User: How can a nanobody cover a site where aromatic and aliphatic side chains lie among charged groups that need water or a polar partner?

The target is glyoxalase: MNRVTHFEIPSEHPEVSMKFFADVFGWKFEQFCEQQYWLAISGDESTPGINGAIMKPVERNQPVCNTINVQNLDETIQKIEKAGGKIVKPKFAIPSYGWLAFFMDTDGNCHGIVEEDKAAR

The starting nanobody is: QVQLQESGGGLVQAGGSLRLSCTTSGFTFNFSITSWFRQAPGEEREFVGAIFKLTGSKDYADSVKGRFTISRDNAKNTFYLQMNSLKTEDTAVYYCAKIEIPISLFIVPSELYWGQGTQVTVSS

Predicted complex (target, then binder):
């Protein structure tokens, strides 16, 4: 827990961006259900690393976001605020999976935090 | 896309044991849940148990706690349901299901995948 487990790279031109990462790093991509969201497979799951996503941005200036898995989202939110971070997307449920929130660190960089909770509604 | 295939169903006497397997194919997010559901004739599908891909955290329906165990074999991309102390009310078609969660700053709908099912029959 408390590790980055996902990254999200917004791209106005996803096909160009996917080709770039494929050519340079050998990443592979799989479109999720015809949406403007692609799983970015950065390597074999047996090797060190994490997978992420490339997506077409929903908002202008949508940032790159890393997501951190945590044991308790509410406690983590309190720690973030005490440490000078700011919550920019309040806690919300991913039904039957858990809770997700987004914050800015002290330099204004965007990050996600996710708690697994099957009871989340 | 993700494909799921169950196996290991059959006929077993009450008090017996059976192990179901669910083999997955295709790339999946780290934020996915593999679940077992069951459906008796004329009834709605009922949750049995689940395992989170990332942490391996598990949860079970009250009706099966202490009797059923979920496990996985990462090398084979296979999830198991070990069913012990089987009762006649455990008779059902058992389904493997998988929810893929596209984590994003903005909402992207999740997707649910189902296997074809495997019959488990517990005789008295």
């Amino acid at each position: 827990m408390n590790r980055v487990t996902h990254f999200e790279i917004p791209s106005e031109h996803p096909e160009v961006s996917m080709k770039f990462f494929a050519d340079v790093f050998g990443w592979k991509f799989e479109q999720f259900c015809e949406q403007q969201y692609w799983l970015a497979i950065s390597g074999d799951e047996s090797t060190p690393g994490i997978n992420g996503a490339i997506m077409k941005p929903v908002e202008r200036n949508q940032p790159v976001c890393n997501t951190i898995n945590v044991q308790n989202l509410d406690e983590t939110i309190q720690k973030i605020e005490k440490a000078g971070g700011k919550i920019v997307k309040p806690k919300f449920a991913i039904p039957s999976y858990g809770w997700l929130a987004f914050f800015m660190d002290t330099d204004g960089n965007c990050h996600g935090i996710v708690e697994e909770d099957k009871a989340a509604r | 896309q993700v494909q799921l295939q169950e196996s290991g169903g059959g006929l077993v006497q009450a008090g017996g044991s059976l192990r179901l397997s669910c083999t997955t194919s295709g790339f999946t997010f780290n934020f996915s849940i593999t679940s077992w559901f069951r459906q008796a004739p004329g009834e709605e599908r009922e949750f049995v148990g689940a395992i989170f891909k990332l942490t391996g955290s598990k949860d079970y329906a009250d009706s099966v706690k202490g009797r059923f165990t979920i496990s996985r074999d990462n090398a084979k991309n296979t999830f198991y349901l070990q069913m012990n102390s089987l009762k006649t009310e455990d008779t059902a078609v058992y389904y493997c299901a998988k929810i893929e969660i596209p984590i994003s700053l903005f909402i992207v709908p999740s997707e649910l995948y189902w296997g074809q099912g495997t019959q488990v029959t517990v005789s008295s």

Reply: It has to combine nonpolar packing with suitable polar contacts. Here the binder's CDR3 loop spans target strand residues such as H6, E8, Y37 and F102, while CDR1 adds aromatic rings and CDR2 meets the target's E45, E116 and K118. Numbering is sequential along each chain, with no antibody scheme. All structures and outcomes come from computing and comparing interfaces, not from measurement.

User: What happens in the trial of S104F?

Reply: In CDR3, S104 hydrogen bonds to the target's E8. The calculation strongly disfavors the mutation. No reliable binding arrangement emerges, so new contacts cannot be read. Phenylalanine lacks the hydroxyl and may simply be too large here.

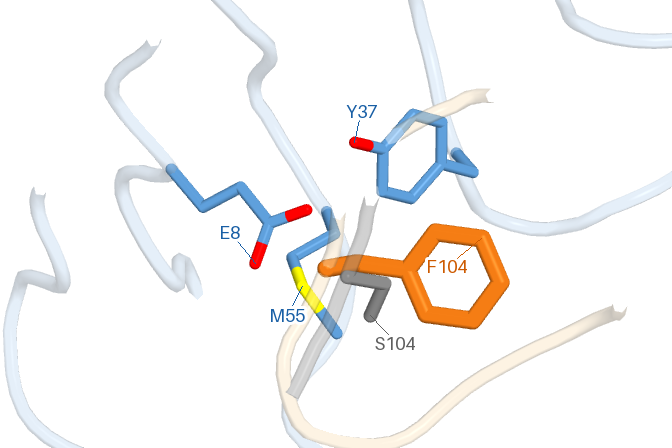
S104F near target E8, Y37 and M55, with the old side chain gray, the new one orange and target residues blue. The close-ups each come from a single predicted structure, whose polar contacts are dashed; the text counts only contacts that most of the models share.

User: What about F52Y together with I99L?

Reply: F52 in CDR2 rests against target Y97, E116 and K118, while I99 in CDR3 has no consistent partner. The pair is favored and enters the parent sequence. Y52 still meets Y97 and E116 and hydrogen bonds to the backbones of Y97 and K118, while L99 grazes target P95 and S96. The added hydroxyl plausibly helps, but neither mutation is tested alone.

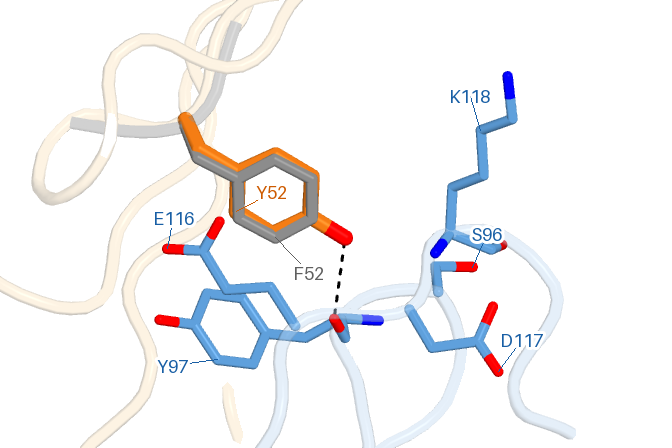
F52Y beside target Y97, E116, D117 and K118.

User: How does F106Y fare?

Reply: F106 in CDR3 lies against the target loop residues V58, E59 and Q62. The calculation favors tyrosine, which is carried forward. Y106 keeps those contacts and adds a hydrogen bond to E59, so a ring with a polar tip seems to suit this partly polar patch.

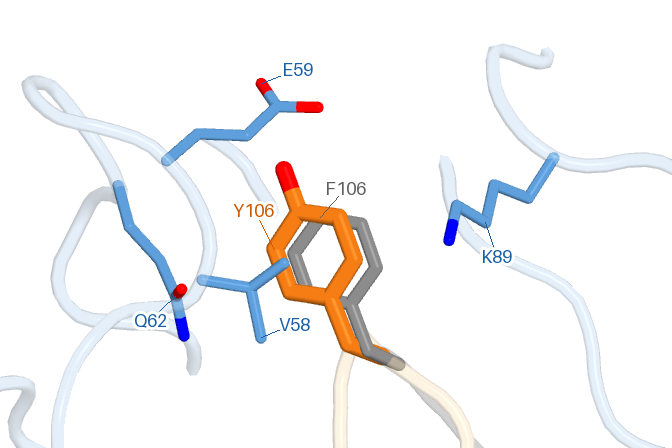
F106Y with target V58, E59, Q62 and K89.

User: And Y106L combined with E111D?

Reply: Y106 has the loop contacts just described, and E111, also in CDR3, touches target F32 and C33. This combination is heavily disfavored, so the parent sequence stays. The binder cannot be placed with confidence, leaving it unclear whether the lost ring, the shorter acidic side chain or both are responsible.

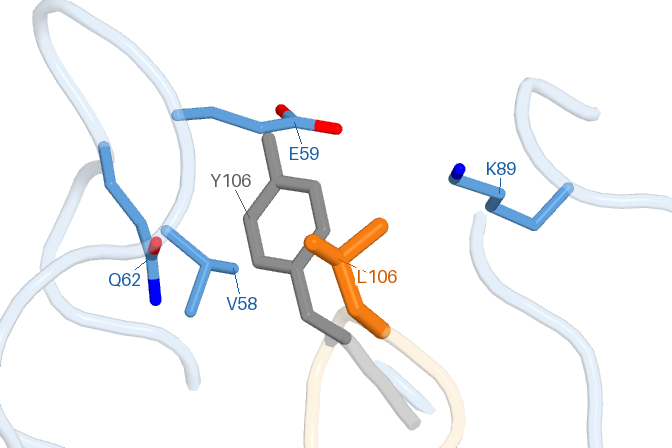
Y106L with target V58, E59, Q62 and K89.

User: What does L105G do?

Reply: The side chain of L105 nestles against target P63, F102 and C110, and its backbone hydrogen bonds to E8 and K89. Glycine is disfavored by a wide margin. Only the K89 bond survives at this position, and binder F27 also loses a backbone bond to target E30. Removing the side chain probably leaves a hydrophobic patch uncovered and loosens the loop.

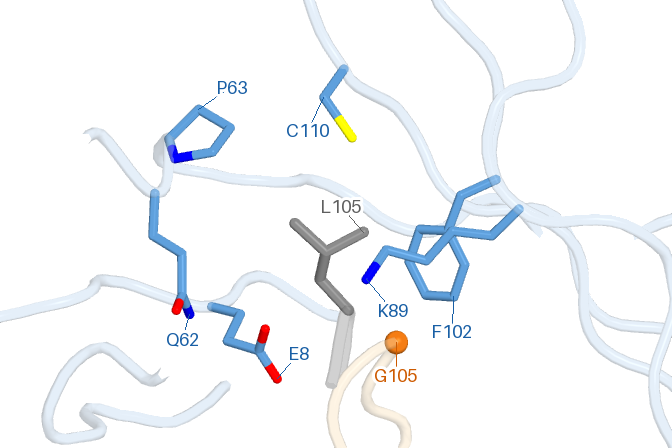
L105G among target E8, P63, K89, F102 and C110.

User: What comes of Y106V?

Reply: Y106 contacts target V58, E59 and Q62, with its hydrogen bond to E59. The calculation is essentially indifferent, and tyrosine stays. V106 meets target M55, V58 and E59, while binder D59 gains a salt bridge to target K118. The ring therefore seems replaceable. That casts some suspicion on E111D in the earlier pair, although leucine need not behave like valine.

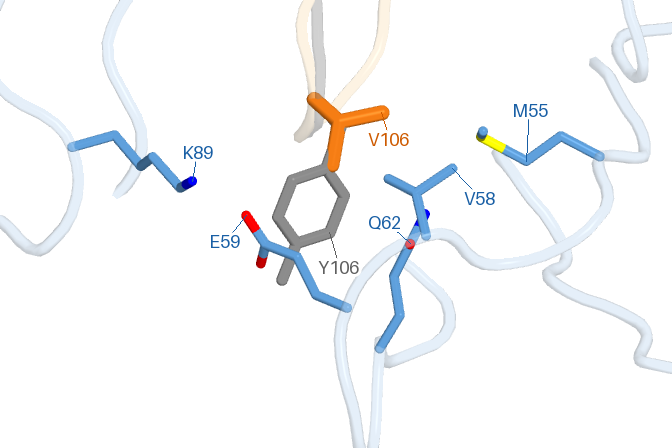
Y106V near target M55, V58, E59 and Q62.

User: How about S104W with Y106W?

Reply: S104 bonds to target E8, and Y106 sits on V58, E59 and Q62. Together the tryptophans are strongly disfavored. W104 reaches target Q35, Y37 and M55, and W106 meets E59 and K89. Meanwhile binder I103 loses its packing with target H6 and T67, and L105 loses P63. The bulk appears to displace neighboring residues, though the blame cannot be divided between the mutations.

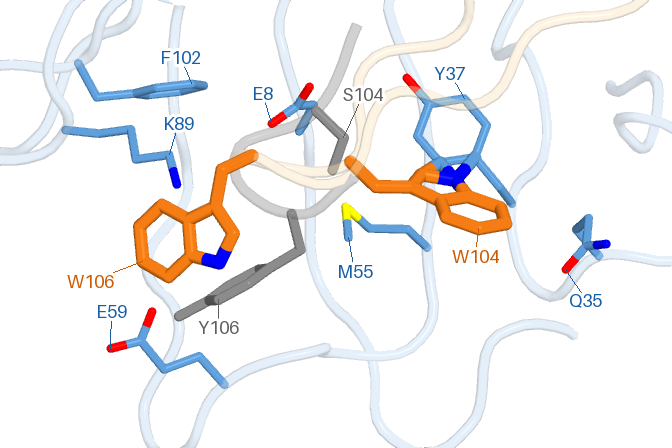
S104W and Y106W with target E8, Q35, Y37, M55, E59 and K89.

User: What is the effect of S57A?

Reply: S57 in CDR2 only brushes target E116. The mutation is disfavored. Alanine makes the same faint contact, and binder D59 even gains a salt bridge to target K118, so the contacts do not explain this result.

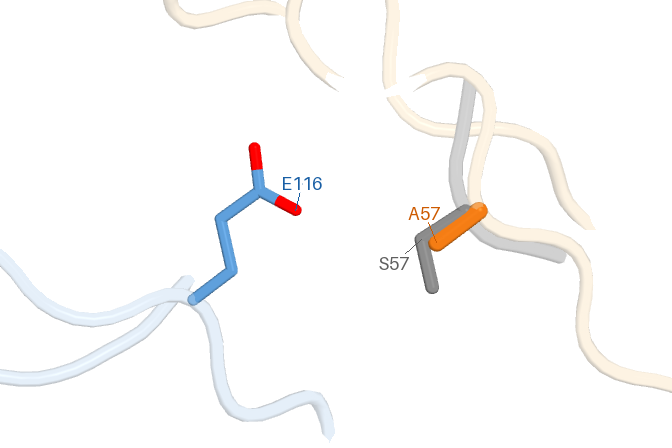
S57A beside target E116.

User: What about I103A plus S104Y?

Reply: I103 fits against target H6, T67 and L100, and its backbone hydrogen bonds to H6 and Y37. Its neighbor S104 bonds to target E8. The calculation disfavors this pair sharply and yields no dependable complex. Lost hydrophobic packing and crowding are both plausible causes. Every trial with an aromatic residue at 104 has fared badly, so the cost of I103A alone is unknown.

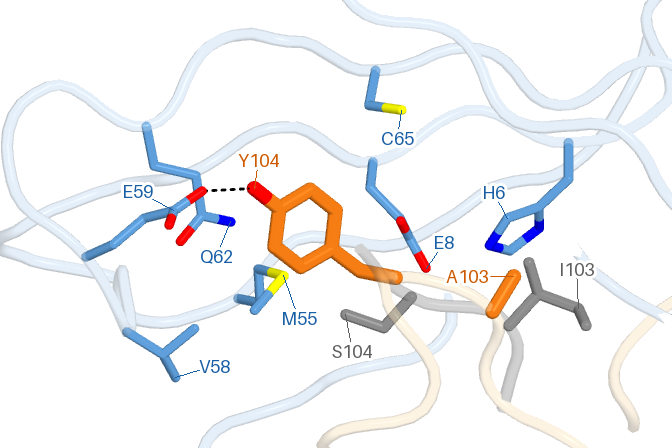
I103A and S104Y near target H6, E8, M55 and Q62.

User: And P102Y?

Reply: P102 in CDR3 lies against the target rings F32 and Y37. Tyrosine is strongly disfavored. It touches the same rings, but contacts shift around it: binder I103 trades target T67 for V114, L105 loses target P63, and F27 loses its bond to target E30. A large side chain here probably changes how the loops are seated.

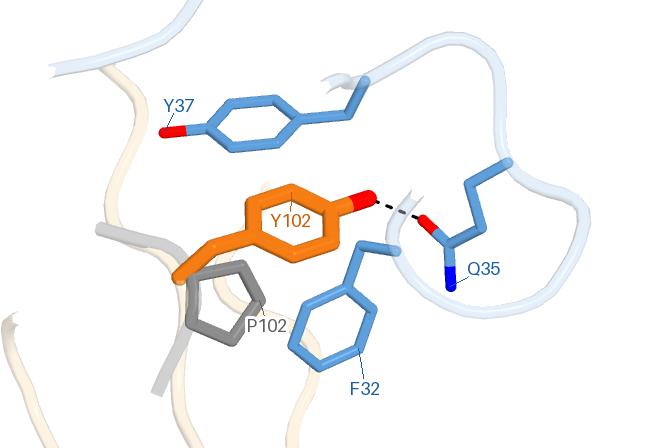
P102Y with target F32, Q35 and Y37.

User: How does F29V turn out?

Reply: F29 in CDR1 joins a cluster formed by target F32, Y37 and L39. The calculation disfavors valine. V29 no longer reaches Y37, and binder Y52 loses its bonds to the backbones of target Y97 and D117. Binder N30 gains bonds to target H6 and N51, apparently without making up the difference. The cluster seems to need the reach of the larger side chain.

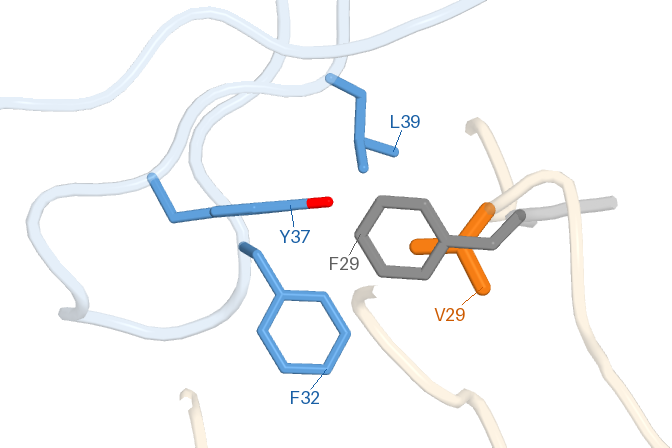
F29V against target F32, Y37 and L39.

User: What happens with P102A?

Reply: P102 contacts target F32 and Y37, as before. Alanine is favored and becomes part of the parent sequence. It keeps both partners, while binder I103 exchanges target T67 for I94, and binder S104 and I107 settle against target M55. Binder V108 loses target Y37, and S104 gives up its bond to E8.

A small residue free of proline's ring constraint may let the loop pack better. The result also suggests that the trouble with aromatics at 104 lies more in their size than in the lost E8 bond.

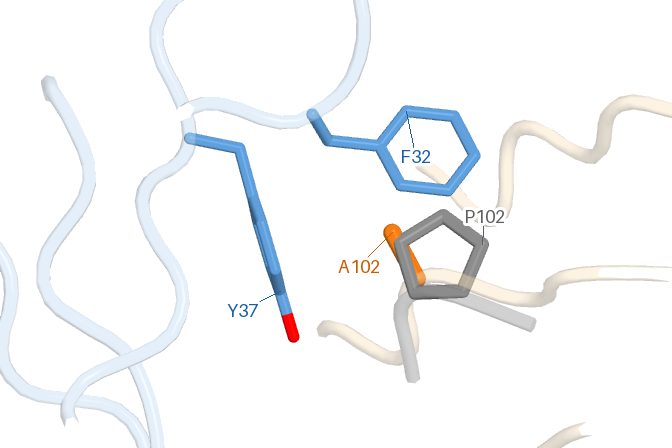
P102A beside target F32 and Y37.

User: What about I101V?

Reply: I101 in CDR3 touches target I94 and Y97. The mutation is neither favored nor disfavored, and isoleucine is retained. Valine keeps both contacts, so the extra methylene group seems to contribute little.

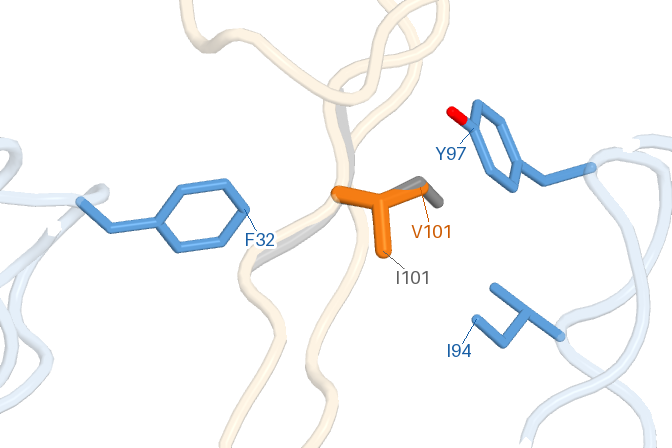
I101V with target F32, I94 and Y97.

User: And P109E?

Reply: P109, farther along CDR3, leans on target F32 and Q35. The result is about level with the parent sequence, which stays as it is. E109 keeps only F32, suggesting that neither the proline ring nor the Q35 contact is critical.

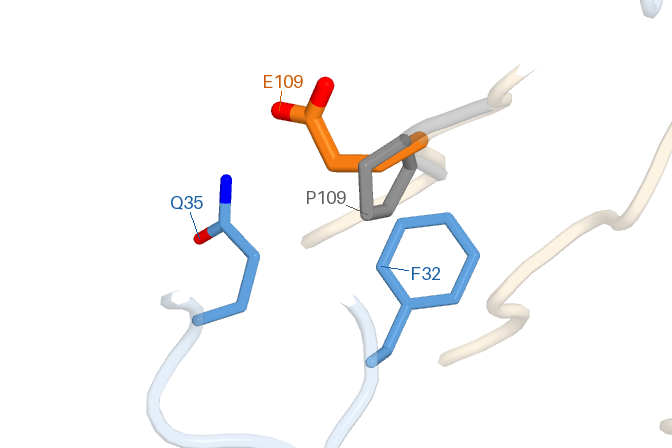
P109E near target F32 and Q35.

User: What does S110P do?

Reply: S110 makes only glancing contact with target F32. Proline is disfavored. Its own contact is just as slight, but binder I103 moves from target I94 back to T67, S104 swaps target M55 for its earlier E8 bond, and L105 loses target P63. Restricting the backbone here may undo part of the arrangement that comes with A102.

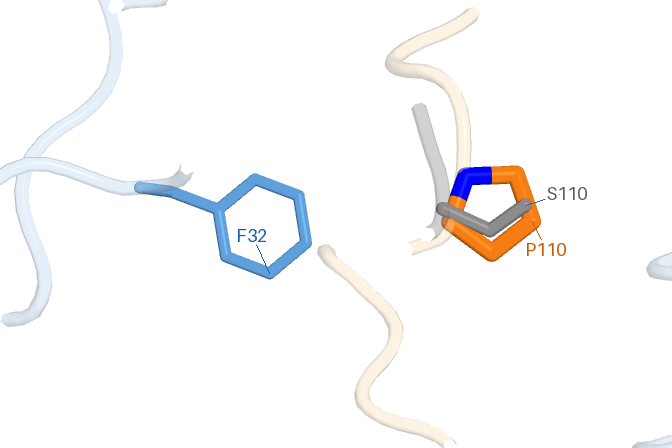
S110P beside target F32.

User: How do K53R and L105M fare together?

Reply: K53 in CDR2 forms a salt bridge with target E45. L105 covers target P63, F102 and C110, with backbone bonds to E8 and K89. The calculation disfavors the pair. R53 preserves the salt bridge, whereas M105 keeps only F102 and C110, and binder I107 loses target M55. This hints that methionine fits less well than branched leucine, but the trial does not isolate it.

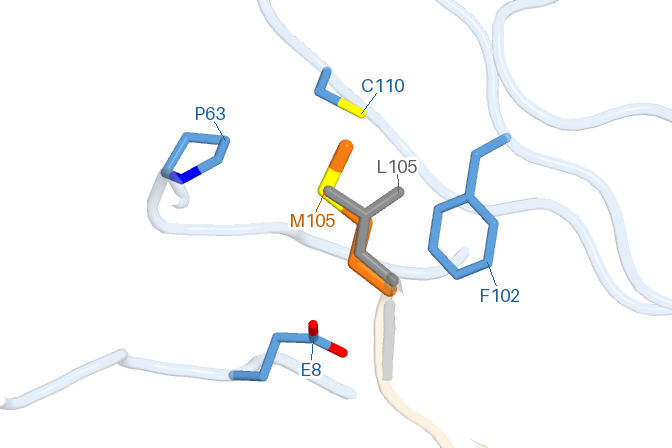
L105M among target E8, P63, F102 and C110.

User: Which design comes out best overall?

Reply: The design carrying F52Y, I99L, P102A and F106Y is strongly favored over the start, and its interface is predicted with confidence.

Its sequence is: QVQLQESGGGLVQAGGSLRLSCTTSGFTFNFSITSWFRQAPGEEREFVGAIYKLTGSKDYADSVKGRFTISRDNAKNTFYLQMNSLKTEDTAVYYCAKLEIAISLYIVPSELYWGQGTQVTVSS

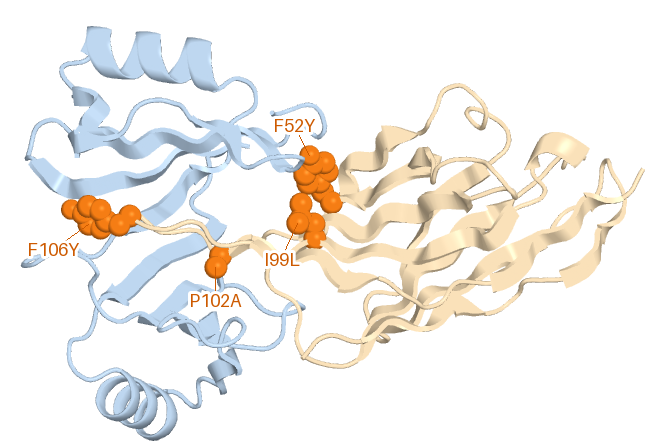
The whole final complex, with the target pale blue, the binder pale orange and side chains that differ from the start as orange spheres.

User: What does this target want from a binder?

Reply: The predictions favor a CDR3 that alternates hydrophobic side chains with small ones. Isoleucine or valine at 101 meets target I94 and Y97, alanine at 102 fits against F32 and Y37, and isoleucine at 103 covers H6, I94, L100 and V114. Serine keeps 104 small, and leucine at 105 fills the target patch of P63, F102 and C110. The backbones of binder 103 and 105 supply hydrogen bonds. At 106, tyrosine is preferred to phenylalanine, but valine does about as well, and the bond to target E59 does not persist in the final model.

Outside CDR3, they favor phenylalanine over valine at 29 and serine over alanine at 57. Tyrosine at 52, favored together with leucine at 99, bonds to the target backbone, while binder K53 pairs with target E45.

The calculation argues against aromatic bulk at 102 or 104, glycine at 105 and proline at 110, as well as the pairs Y106L with E111D and K53R with L105M. Several disfavored designs share the loss of contact between binder 105 and target P63, so the predictions favor keeping that leucine seated over adding contacts elsewhere.